# Side-chain choices in an antibody against the RNase P protein

The starting design was an antibody Fv modelled against the protein component of bacterial ribonuclease P, the enzyme that trims precursor tRNAs.

Target: MLASLNRLTSSTDFARTTKSGARASTRTLAGYVLPEPSLTETKIGFIVSKSVGGSVSRHRVTRQLRHLSREQFHLLPTKSLVVVRAIQNTQDYSNDTVQLFNKLAEKVKKNTEVK

Starting design: VH: EVQLVESGGGLVQPGGSLRLSCAASGFTYSDALDNWVRQAPGKGLEWVGEIQAKFNNYTTHYAESVKGRFTISRDDSKNSLYLQMNSLKTEDTAVYYCAREGGYTFDSDGADELSAPWGQGTTVTVSS VL: DIVMTQTPLSLSVTPGQPASISCKSSQSLDLFDGGLDLNWVLQKPGQSPQRLIYELFHRDSGVPDRFSGSGSGTDFTLKISRVEAEDVGVYYCMQDQDPPTFGQGTKLEIK

Predicted starting complex, target first:
Amino acid sequence: MLASLNRLTSSTDFARTTKSGARASTRTLAGYVLPEPSLTETKIGFIVSKSVGGSVSRHRVTRQLRHLSREQFHLLPTKSLVVVRAIQNTQDYSNDTVQLFNKLAEKVKKNTEVK
Amino acid sequence: EVQLVESGGGLVQPGGSLRLSCAASGFTYSDALDNWVRQAPGKGLEWVGEIQAKFNNYTTHYAESVKGRFTISRDDSKNSLYLQMNSLKTEDTAVYYCAREGGYTFDSDGADELSAPWGQGTTVTVSS
Amino acid sequence: DIVMTQTPLSLSVTPGQPASISCKSSQSLDLFDGGLDLNWVLQKPGQSPQRLIYELFHRDSGVPDRFSGSGSGTDFTLKISRVEAEDVGVYYCMQDQDPPTFGQGTKLEIK
Repeated sequence: MLASLNRLTSSTDFARTTKSGARASTRTLAGYVLPEPSLTETKIGFIVSKSVGGSVSRHRVTRQLRHLSREQFHLLPTKSLVVVRAIQNTQDYSNDTVQLFNKLAEKVKKNTEVK
Repeated sequence: EVQLVESGGGLVQPGGSLRLSCAASGFTYSDALDNWVRQAPGKGLEWVGEIQAKFNNYTTHYAESVKGRFTISRDDSKNSLYLQMNSLKTEDTAVYYCAREGGYTFDSDGADELSAPWGQGTTVTVSS
Repeated sequence: DIVMTQTPLSLSVTPGQPASISCKSSQSLDLFDGGLDLNWVLQKPGQSPQRLIYELFHRDSGVPDRFSGSGSGTDFTLKISRVEAEDVGVYYCMQDQDPPTFGQGTKLEIK
């Protein structure tokens, strides 16, 4: 129930998040955050490149990233659209996920302060 | 710009063998997934098989229609993809395309996907 | 294997008018759990295929913004807001989960 409320399932929201969101990357991940006050809760979506592997591997990576990313939501503004893209395969995304979300938090905070 | 060029097509009798090559030029992405796709005369596109990148041990998958007869390999040092076709049948007659899934460029602020090119195709004709 | 069914199989359009191509999968695609693995490929007359749309809605480099992709579940759509003469060709949808499969193609012609 709560996990489904946090899932980004709108192609329009994916597109505008990746186009207009604050951006950051690590060696294996790219991320995008777009604050959206009209949301009831933060929504996160994942794009796992086929360079990671076949369908079974990509689903495993998505589930790992979803678990890891949910632990980092507190770093971002409440009510945000978030997209995480896996761009390179690795056995453990833990360090890159923490690094990515810290970078995203800095980028979105910088954008808010300018306004 | 990445370009893919297929070669090795030709006329072959049923039961024969043929080896296709696909050479990539321009920027390379060792993490890319490569595909072979074919198009029989007057027909639509049919996926033939894939080969995954080095991290996934170059794992291959094949369409049922070619499994056991076709073998995909790649040589990252030559930026080349290969299709070994054995026990060829008349229904294997097609234009064969290689296609590469896109890679990424990176900077400190994000990543952008590179193009995912298709080659121009090489024709394989299987007839007696 | 997932069967992709395109409708219509042939489409004749007056220049400047919109066009819509439907693609339906035999089972729900789990696009939002690991990749947006629905693509559209165009093969113009006498040419090799070229990717048009990837990741459900992303236009490839050089593709005009009059092309858009959308959908979810089993139902997917390619829209062309204003058809031009250069748009003639055969459009294929392709799902890229294991194993990848193509629709039968939709031939677009100018009336």

All structures and effects on binding here are computed predictions, plausible but unmeasured. Binder residues carry HC (heavy chain) or LC (light chain), unprefixed residues belong to the target, and numbering is sequential along each chain.

The Fv set acidic side chains against a basic surface. HC Glu50 and LC Asp96 paired with Lys50, LC Asp37 with Arg58, LC Asp33 with Arg66, and LC Glu55 with Arg85. Hydrophobic LC residues covered Phe14 and Ile47, while the HC loops reached Ile87, Asn89 and Thr90. Each trial was compared with the reference, the best design so far, initially this one.

## Trial 1: HC 55 and 56

HC Phe55 to Tyr and HC Asn56 to His altered CDR-H2. The phenylalanine had rested on Asn89 and Thr90, and the asparagine had hydrogen-bonded to Asn89 and the Val52 backbone. Introduced into the reference, the pair produced a predicted loss in binding.

Histidine kept the Val52 bond, but the Asn89 bond and Thr90 packing disappeared. Contacts elsewhere also loosened, suggesting that the larger side chains fitted less well.

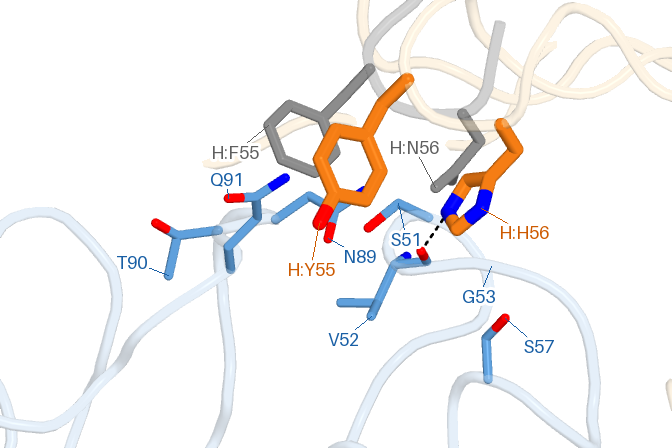
HC Phe55 to Tyr and HC Asn56 to His near Val52, Asn89 and Thr90, with old side chains gray, new ones orange and target residues blue. Each close-up shows one of several predicted models, with close polar atoms joined by dashes; only those that persist from model to model count as bonds in the text.

## Trial 2: HC 104, LC 32 and 98

HC Tyr104 to Phe removed a hydroxyl from a residue bonded to Arg85. Alongside came LC Phe32 to Ser, at a contact with Thr9 and Phe14, and LC Asp98 to Thr, at a bond to the Ser55 backbone. When binding was modelled, the result was a large loss relative to the reference.

The variant could not be placed reliably. Disturbing several contacts together may have been too much.

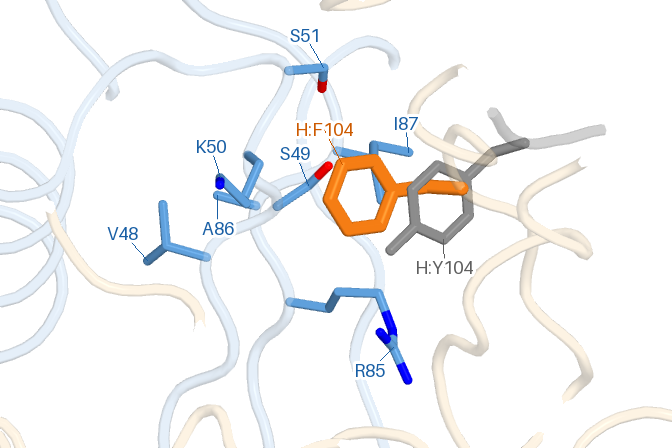
HC Tyr104 to Phe, overlaid on the earlier pose near Ser49, Arg85 and Ile87.

## Trial 3: LC 30 and 37

LC Asp30 to Ser and LC Asp37 to Phe removed acids from CDR-L1, the first grazing His59 and the second paired with Arg58. For this variant, predicted binding deteriorated sharply.

No dependable pose emerged. Reduced negative charge, a bulky ring beside Arg58, or both could have been responsible.

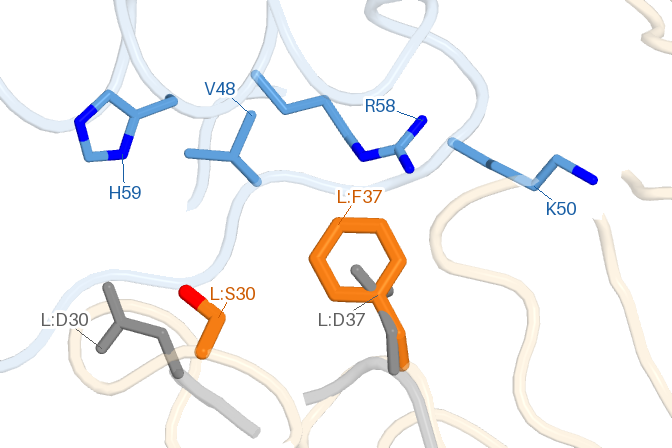
LC Asp30 to Ser and LC Asp37 to Phe near Lys50, Arg58 and His59.

## Trial 4: HC 112

HC Asp112 to Glu lengthened a CDR-H3 side chain that formed a salt bridge with Arg23. Computed binding trailed far behind that of the reference.

The complex became too uncertain for contacts to explain the loss. Since charge was conserved, side-chain length or loop shape presumably mattered.

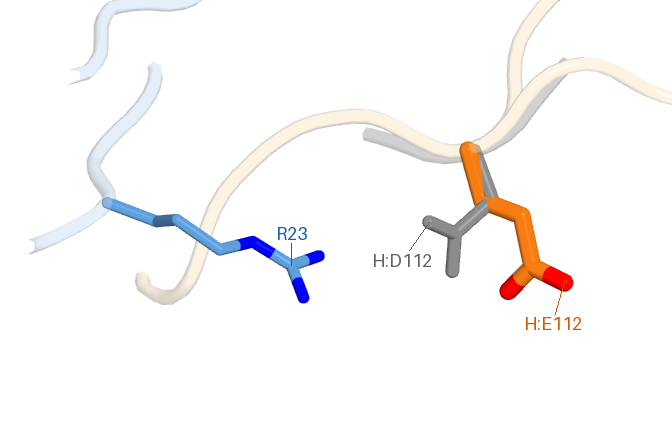
HC Asp112 to Glu beside Arg23.

## Trial 5: LC 32

LC Phe32 to Val shrank the CDR-L1 residue lying against Thr9 and Phe14. With the reference as the baseline, the mutation lowered predicted affinity.

Valine merely brushed Arg66, and a new bond from LC His58 to Arg85 did not compensate. A short, branched side chain probably lacked the necessary reach.

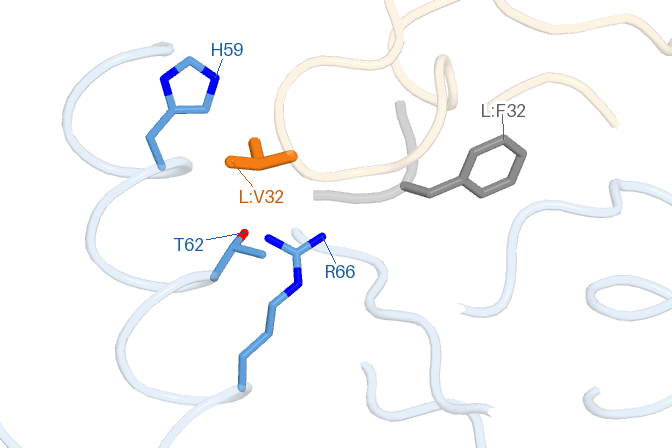
LC Phe32 to Val near His59, Thr62 and Arg66, with the old binder overlaid on the new pose.

## Trial 6: HC 55 and 56, LC 33

HC Phe55 to Val and HC Asn56 to Thr changed the residues facing Val52, Asn89 and Thr90, while LC Asp33 to Gln neutralized the partner of Arg66. Modelled binding was about flat against the reference, which was retained.

The smaller HC residues made only glancing contact. LC Gln33 met Arg7 and bonded to the Leu8 and Ile44 backbones, and its loop gained backbone bonds to Phe46 while losing contacts with Phe14, Ile47 and Arg58. Gains and losses apparently cancelled.

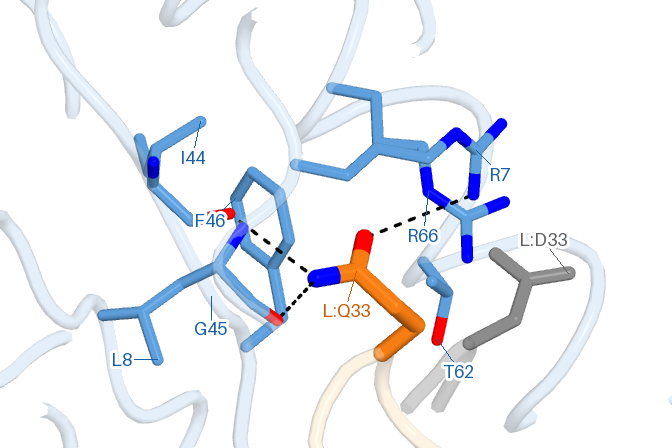
LC Asp33 to Gln among Arg7, Leu8, Ile44 and Arg66.

## Trial 7: LC 35

LC Gly35 to Pro constrained a CDR-L1 position that skimmed Phe46 and Val48. Introduced into the reference, it produced no net change in predicted binding and was not kept.

Proline found no lasting partner, and LC Phe32 moved from Thr9 and Phe14 to Arg58 and His59, seemingly an even exchange.

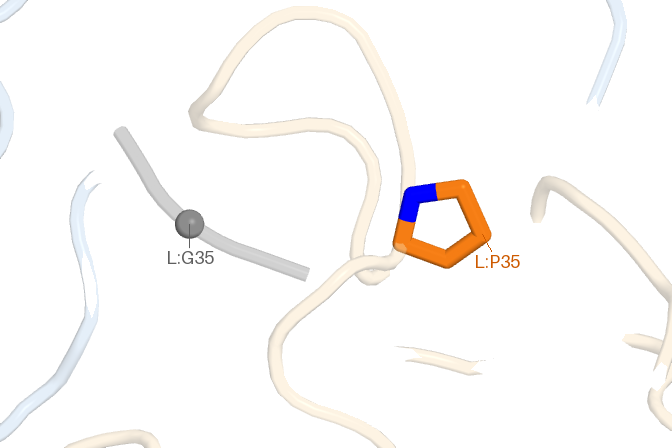
LC Gly35 to Pro, with the old binder overlaid on the new pose and no target residue close enough to show.

## Trial 8: HC 105, LC 99

HC Thr105 to Asp in CDR-H3 and LC Pro99 to Leu in CDR-L3 changed residues without stable target contacts. When binding was modelled, the result was a gain, and the variant became the reference.

Neither new residue engaged the target steadily, but HC Ala111 reached Ile87 and LC Phe32 shifted to Arg58 and His59. The benefit was presumably indirect, through added negative charge or altered loop shape, and could not be assigned to either mutation.

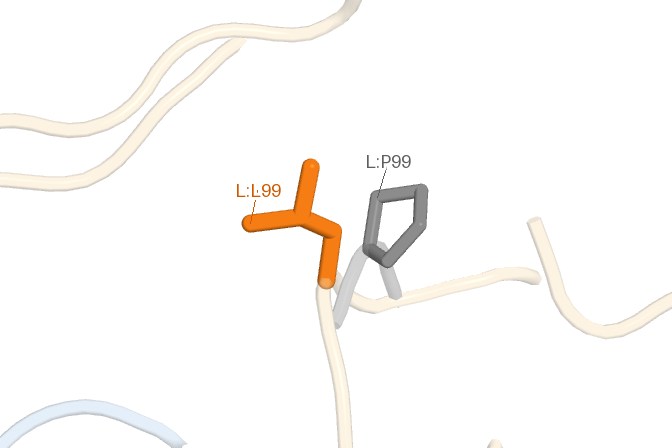
LC Pro99 to Leu, with no target residue close enough to show.

## Trial 9: HC 102, LC 32

HC Gly102 to Ala enlarged a CDR-H3 residue with no regular partner, and LC Phe32 to Tyr added a hydroxyl to the ring against Arg58, His59 and Thr62. For this variant, binding was expected to deteriorate.

Tyrosine lost the Thr62 contact, and alanine only grazed Ser49 and Ser51. Either a poorly accommodated hydroxyl or a less flexible HC loop could explain the decline.

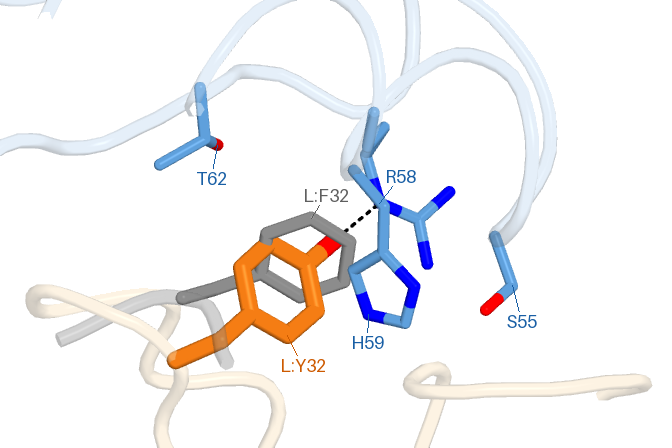
LC Phe32 to Tyr near Arg58, His59 and Thr62.

## Trial 10: HC 52, LC 38 and 98

HC Gln52 to Glu charged a CDR-H2 residue resting on Gly53. It came with LC Leu38 to Ile, which had no steady contact, and LC Asp98 to Gln, by then only brushing Ser55. Predicted binding far surpassed that of the reference, and all three mutations were carried forward.

HC Glu52 hydrogen-bonded to Ser57 and the Gly54 backbone. A carboxylate suits such donors near the start of a helix, making it a plausible contributor, though it was never tested alone. The pose also shifted: HC Leu33 settled onto Gly53 and Gly54, LC Phe32 reached Arg7, and HC Asp112 released Arg23, so that particular bridge appeared dispensable.

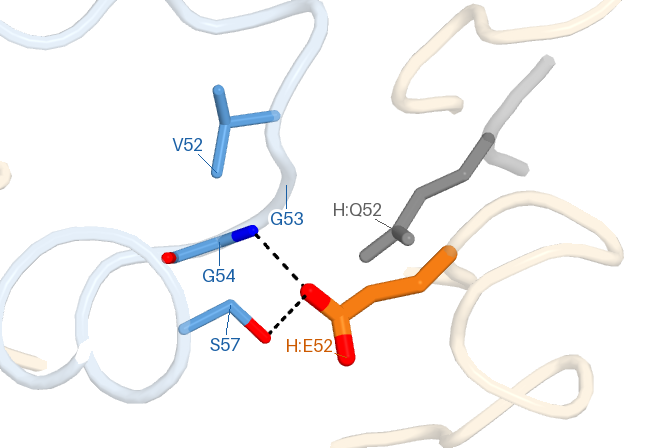
HC Gln52 to Glu beside Gly53, Gly54 and Ser57.

## Trial 11: HC 109, LC 32

HC Asp109 to Asn neutralized the CDR-H3 residue now paired with Arg23, and LC Phe32 to Met replaced the ring against Arg7, Phe46 and Arg66. Together they kept predicted affinity at baseline, and the reference stood.

HC Asn109 bonded to Ser25, while methionine retained Arg7 and bonded through its backbone to Arg66. New hydrogen bonds may have offset the lost bridge and packing.

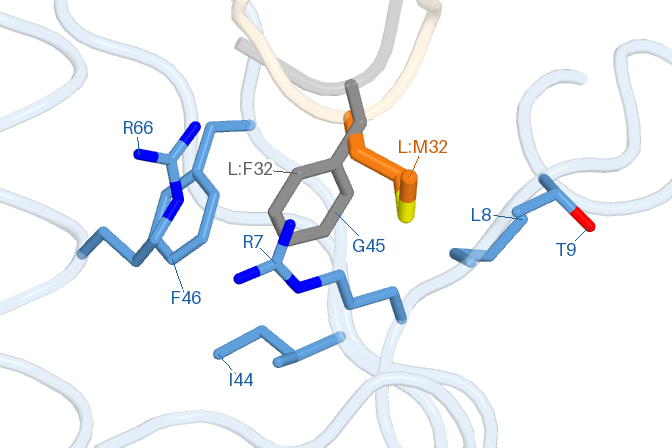
LC Phe32 to Met near Arg7, Phe46 and Arg66.

## Trial 12: HC 55, LC 37

HC Phe55 to Ile replaced the ring spanning Asn89, Thr90 and Gln91, and LC Asp37 to Ser removed an acid paired with Arg58. Computed binding was roughly flat, and neither mutation was kept.

Isoleucine held only Asn89, and serine scarcely reached Arg58. LC Asp37 thus seemed replaceable here, hinting that its charge alone did not explain trial 3.

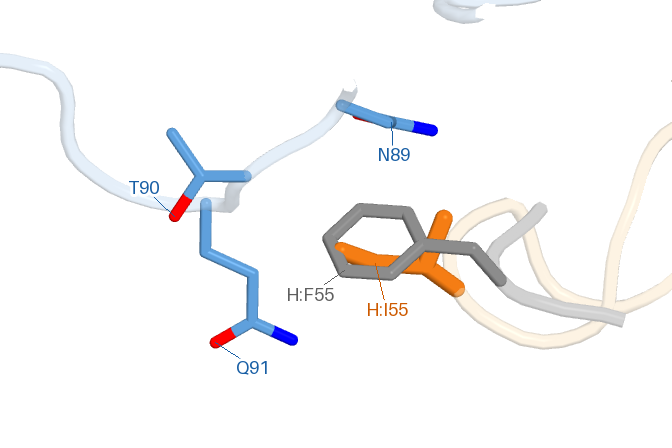
HC Phe55 to Ile beside Asn89, Thr90 and Gln91.

## Trial 13: HC 102, LC 32 and 98

HC Gly102 to Glu, LC Phe32 to Gln and LC Gln98 to Tyr came together. The first position had skimmed Lys50 and Ser51, the second had lain against Arg7, Phe46 and Arg66, and the third had brushed Ser55. They produced no net change in predicted binding, leaving the reference in place.

LC Gln32 kept Arg7 and bonded to the Leu8 and Ile44 backbones, and the LC Tyr98 backbone bonded to Ser55. HC Glu102 hardly engaged, while HC Glu101 lost its bridge to Lys50, possibly cancelling those gains.

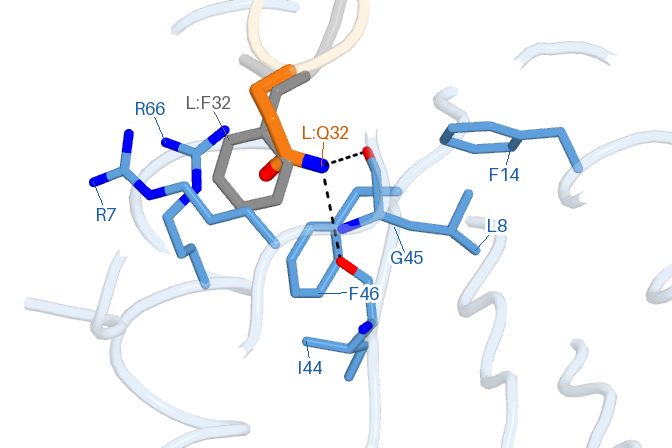
LC Phe32 to Gln among Arg7, Leu8, Ile44 and Arg66.

## Trial 14: HC 106

HC Phe106 to Pro replaced a CDR-H3 ring that had initially touched Ile87 but no longer had a steady partner. When binding was modelled, the result was a gain, and this variant became the reference.

Proline made no lasting contact itself. However, HC Tyr104 reached Gln88, HC Asp109 bonded to Ser25, and the HC Gly110 backbone bonded to Arg85. Proline probably favored a loop shape that presented these neighbors better.

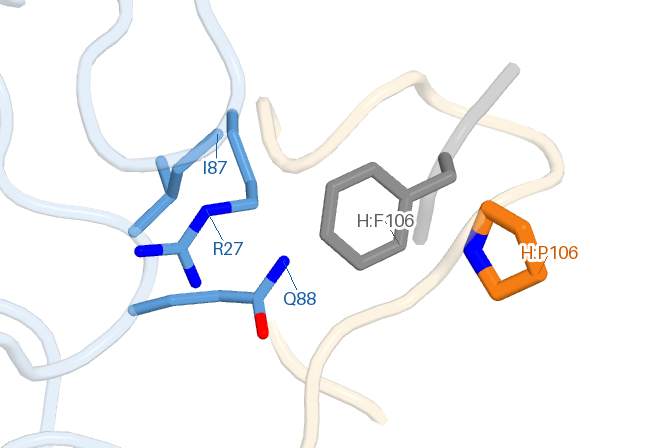
HC Phe106 to Pro near Arg27, Ile87 and Gln88.

## Trial 15: HC 103, LC 96 and 99

LC Asp96 to Arg reversed a CDR-L3 charge paired with Lys50 and Arg58. It came with HC Gly103 to Pro, where the backbone bonded to Ser51, and LC Leu99 to Phe, at a slight contact with Ser55. Predicted binding deteriorated severely.

The Fv adopted a different pose without those bridges or the Ser51 bond, with LC Arg96 against His59 and LC Phe99 against Val56. Charge repulsion was a likely cause, although proline could also have distorted CDR-H3.

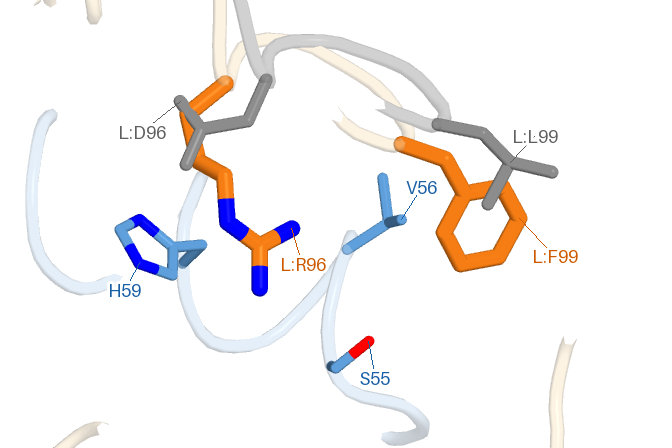
LC Asp96 to Arg and LC Leu99 to Phe near Ser55, Val56 and His59, with the old binder overlaid on the new pose.

## Trial 16: HC 109, LC 37

HC Asp109 to Ser and LC Asp37 to Met removed acids, the first engaging Arg23 and Ser25 and the second Arg58. Modelled binding trailed that of the reference.

Serine hydrogen-bonded to Arg23, but methionine made only marginal contact. Despite new backbone bonds from CDR-L1, LC Leu36 left Phe14 and Ile47, and LC Asp96 lost its Arg58 bridge. Each acid had been replaced without net cost in trial 11 or 12, so their joint removal or these particular substitutes probably mattered.

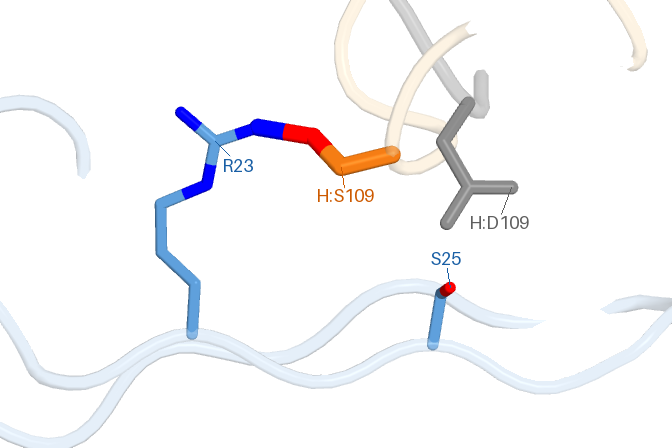
HC Asp109 to Ser beside Arg23 and Ser25.

## The best design and what the target wants

The trial 14 variant ranked highest, with a confidently modelled interface and predicted binding far above the start. It carried HC Gln52 to Glu, HC Thr105 to Asp, HC Phe106 to Pro, LC Leu38 to Ile, LC Asp98 to Gln and LC Pro99 to Leu.

Final design: VH: EVQLVESGGGLVQPGGSLRLSCAASGFTYSDALDNWVRQAPGKGLEWVGEIEAKFNNYTTHYAESVKGRFTISRDDSKNSLYLQMNSLKTEDTAVYYCAREGGYDPDSDGADELSAPWGQGTTVTVSS VL: DIVMTQTPLSLSVTPGQPASISCKSSQSLDLFDGGLDINWVLQKPGQSPQRLIYELFHRDSGVPDRFSGSGSGTDFTLKISRVEAEDVGVYYCMQDQQLPTFGQGTKLEIK

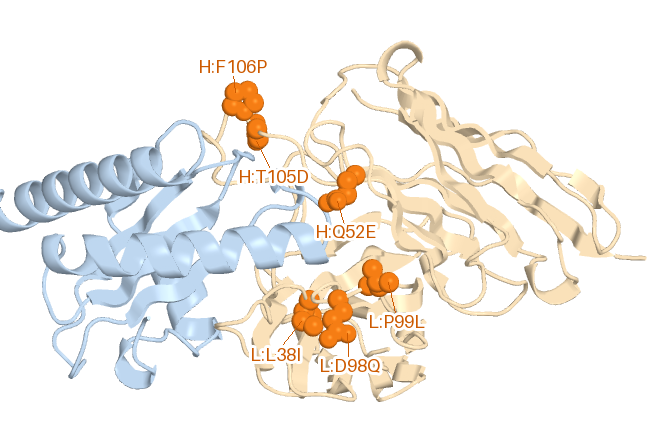
The final complex, with the target pale blue, the binder pale orange and side chains differing from the start as orange spheres.

The predictions favored acids facing the basic surface: LC Asp96 at Lys50 and Arg58, HC Glu101 at Lys50, LC Glu55 at Arg85 and HC Asp109 at Arg23, with HC Glu52 accepting hydrogen bonds from Gly54 and Ser57. Hydrophobic LC Leu36 and LC Phe57 covered the Phe14 patch, and aromatic HC Tyr104 lay on Ile87 and Gln88, apparently helped by proline at HC 106. LC 32 accepted phenylalanine, methionine or glutamine, all long enough to reach Arg7, and HC 55 tolerated smaller hydrophobic residues.

The predictions disfavored valine at LC 32 and glutamate at HC 112, each tested alone in the starting design. Combined mutations argued, less directly, against a positive charge at LC 96, proline at HC 103, bulky hydrophobic residues at LC 37, and removing several interface acids at once.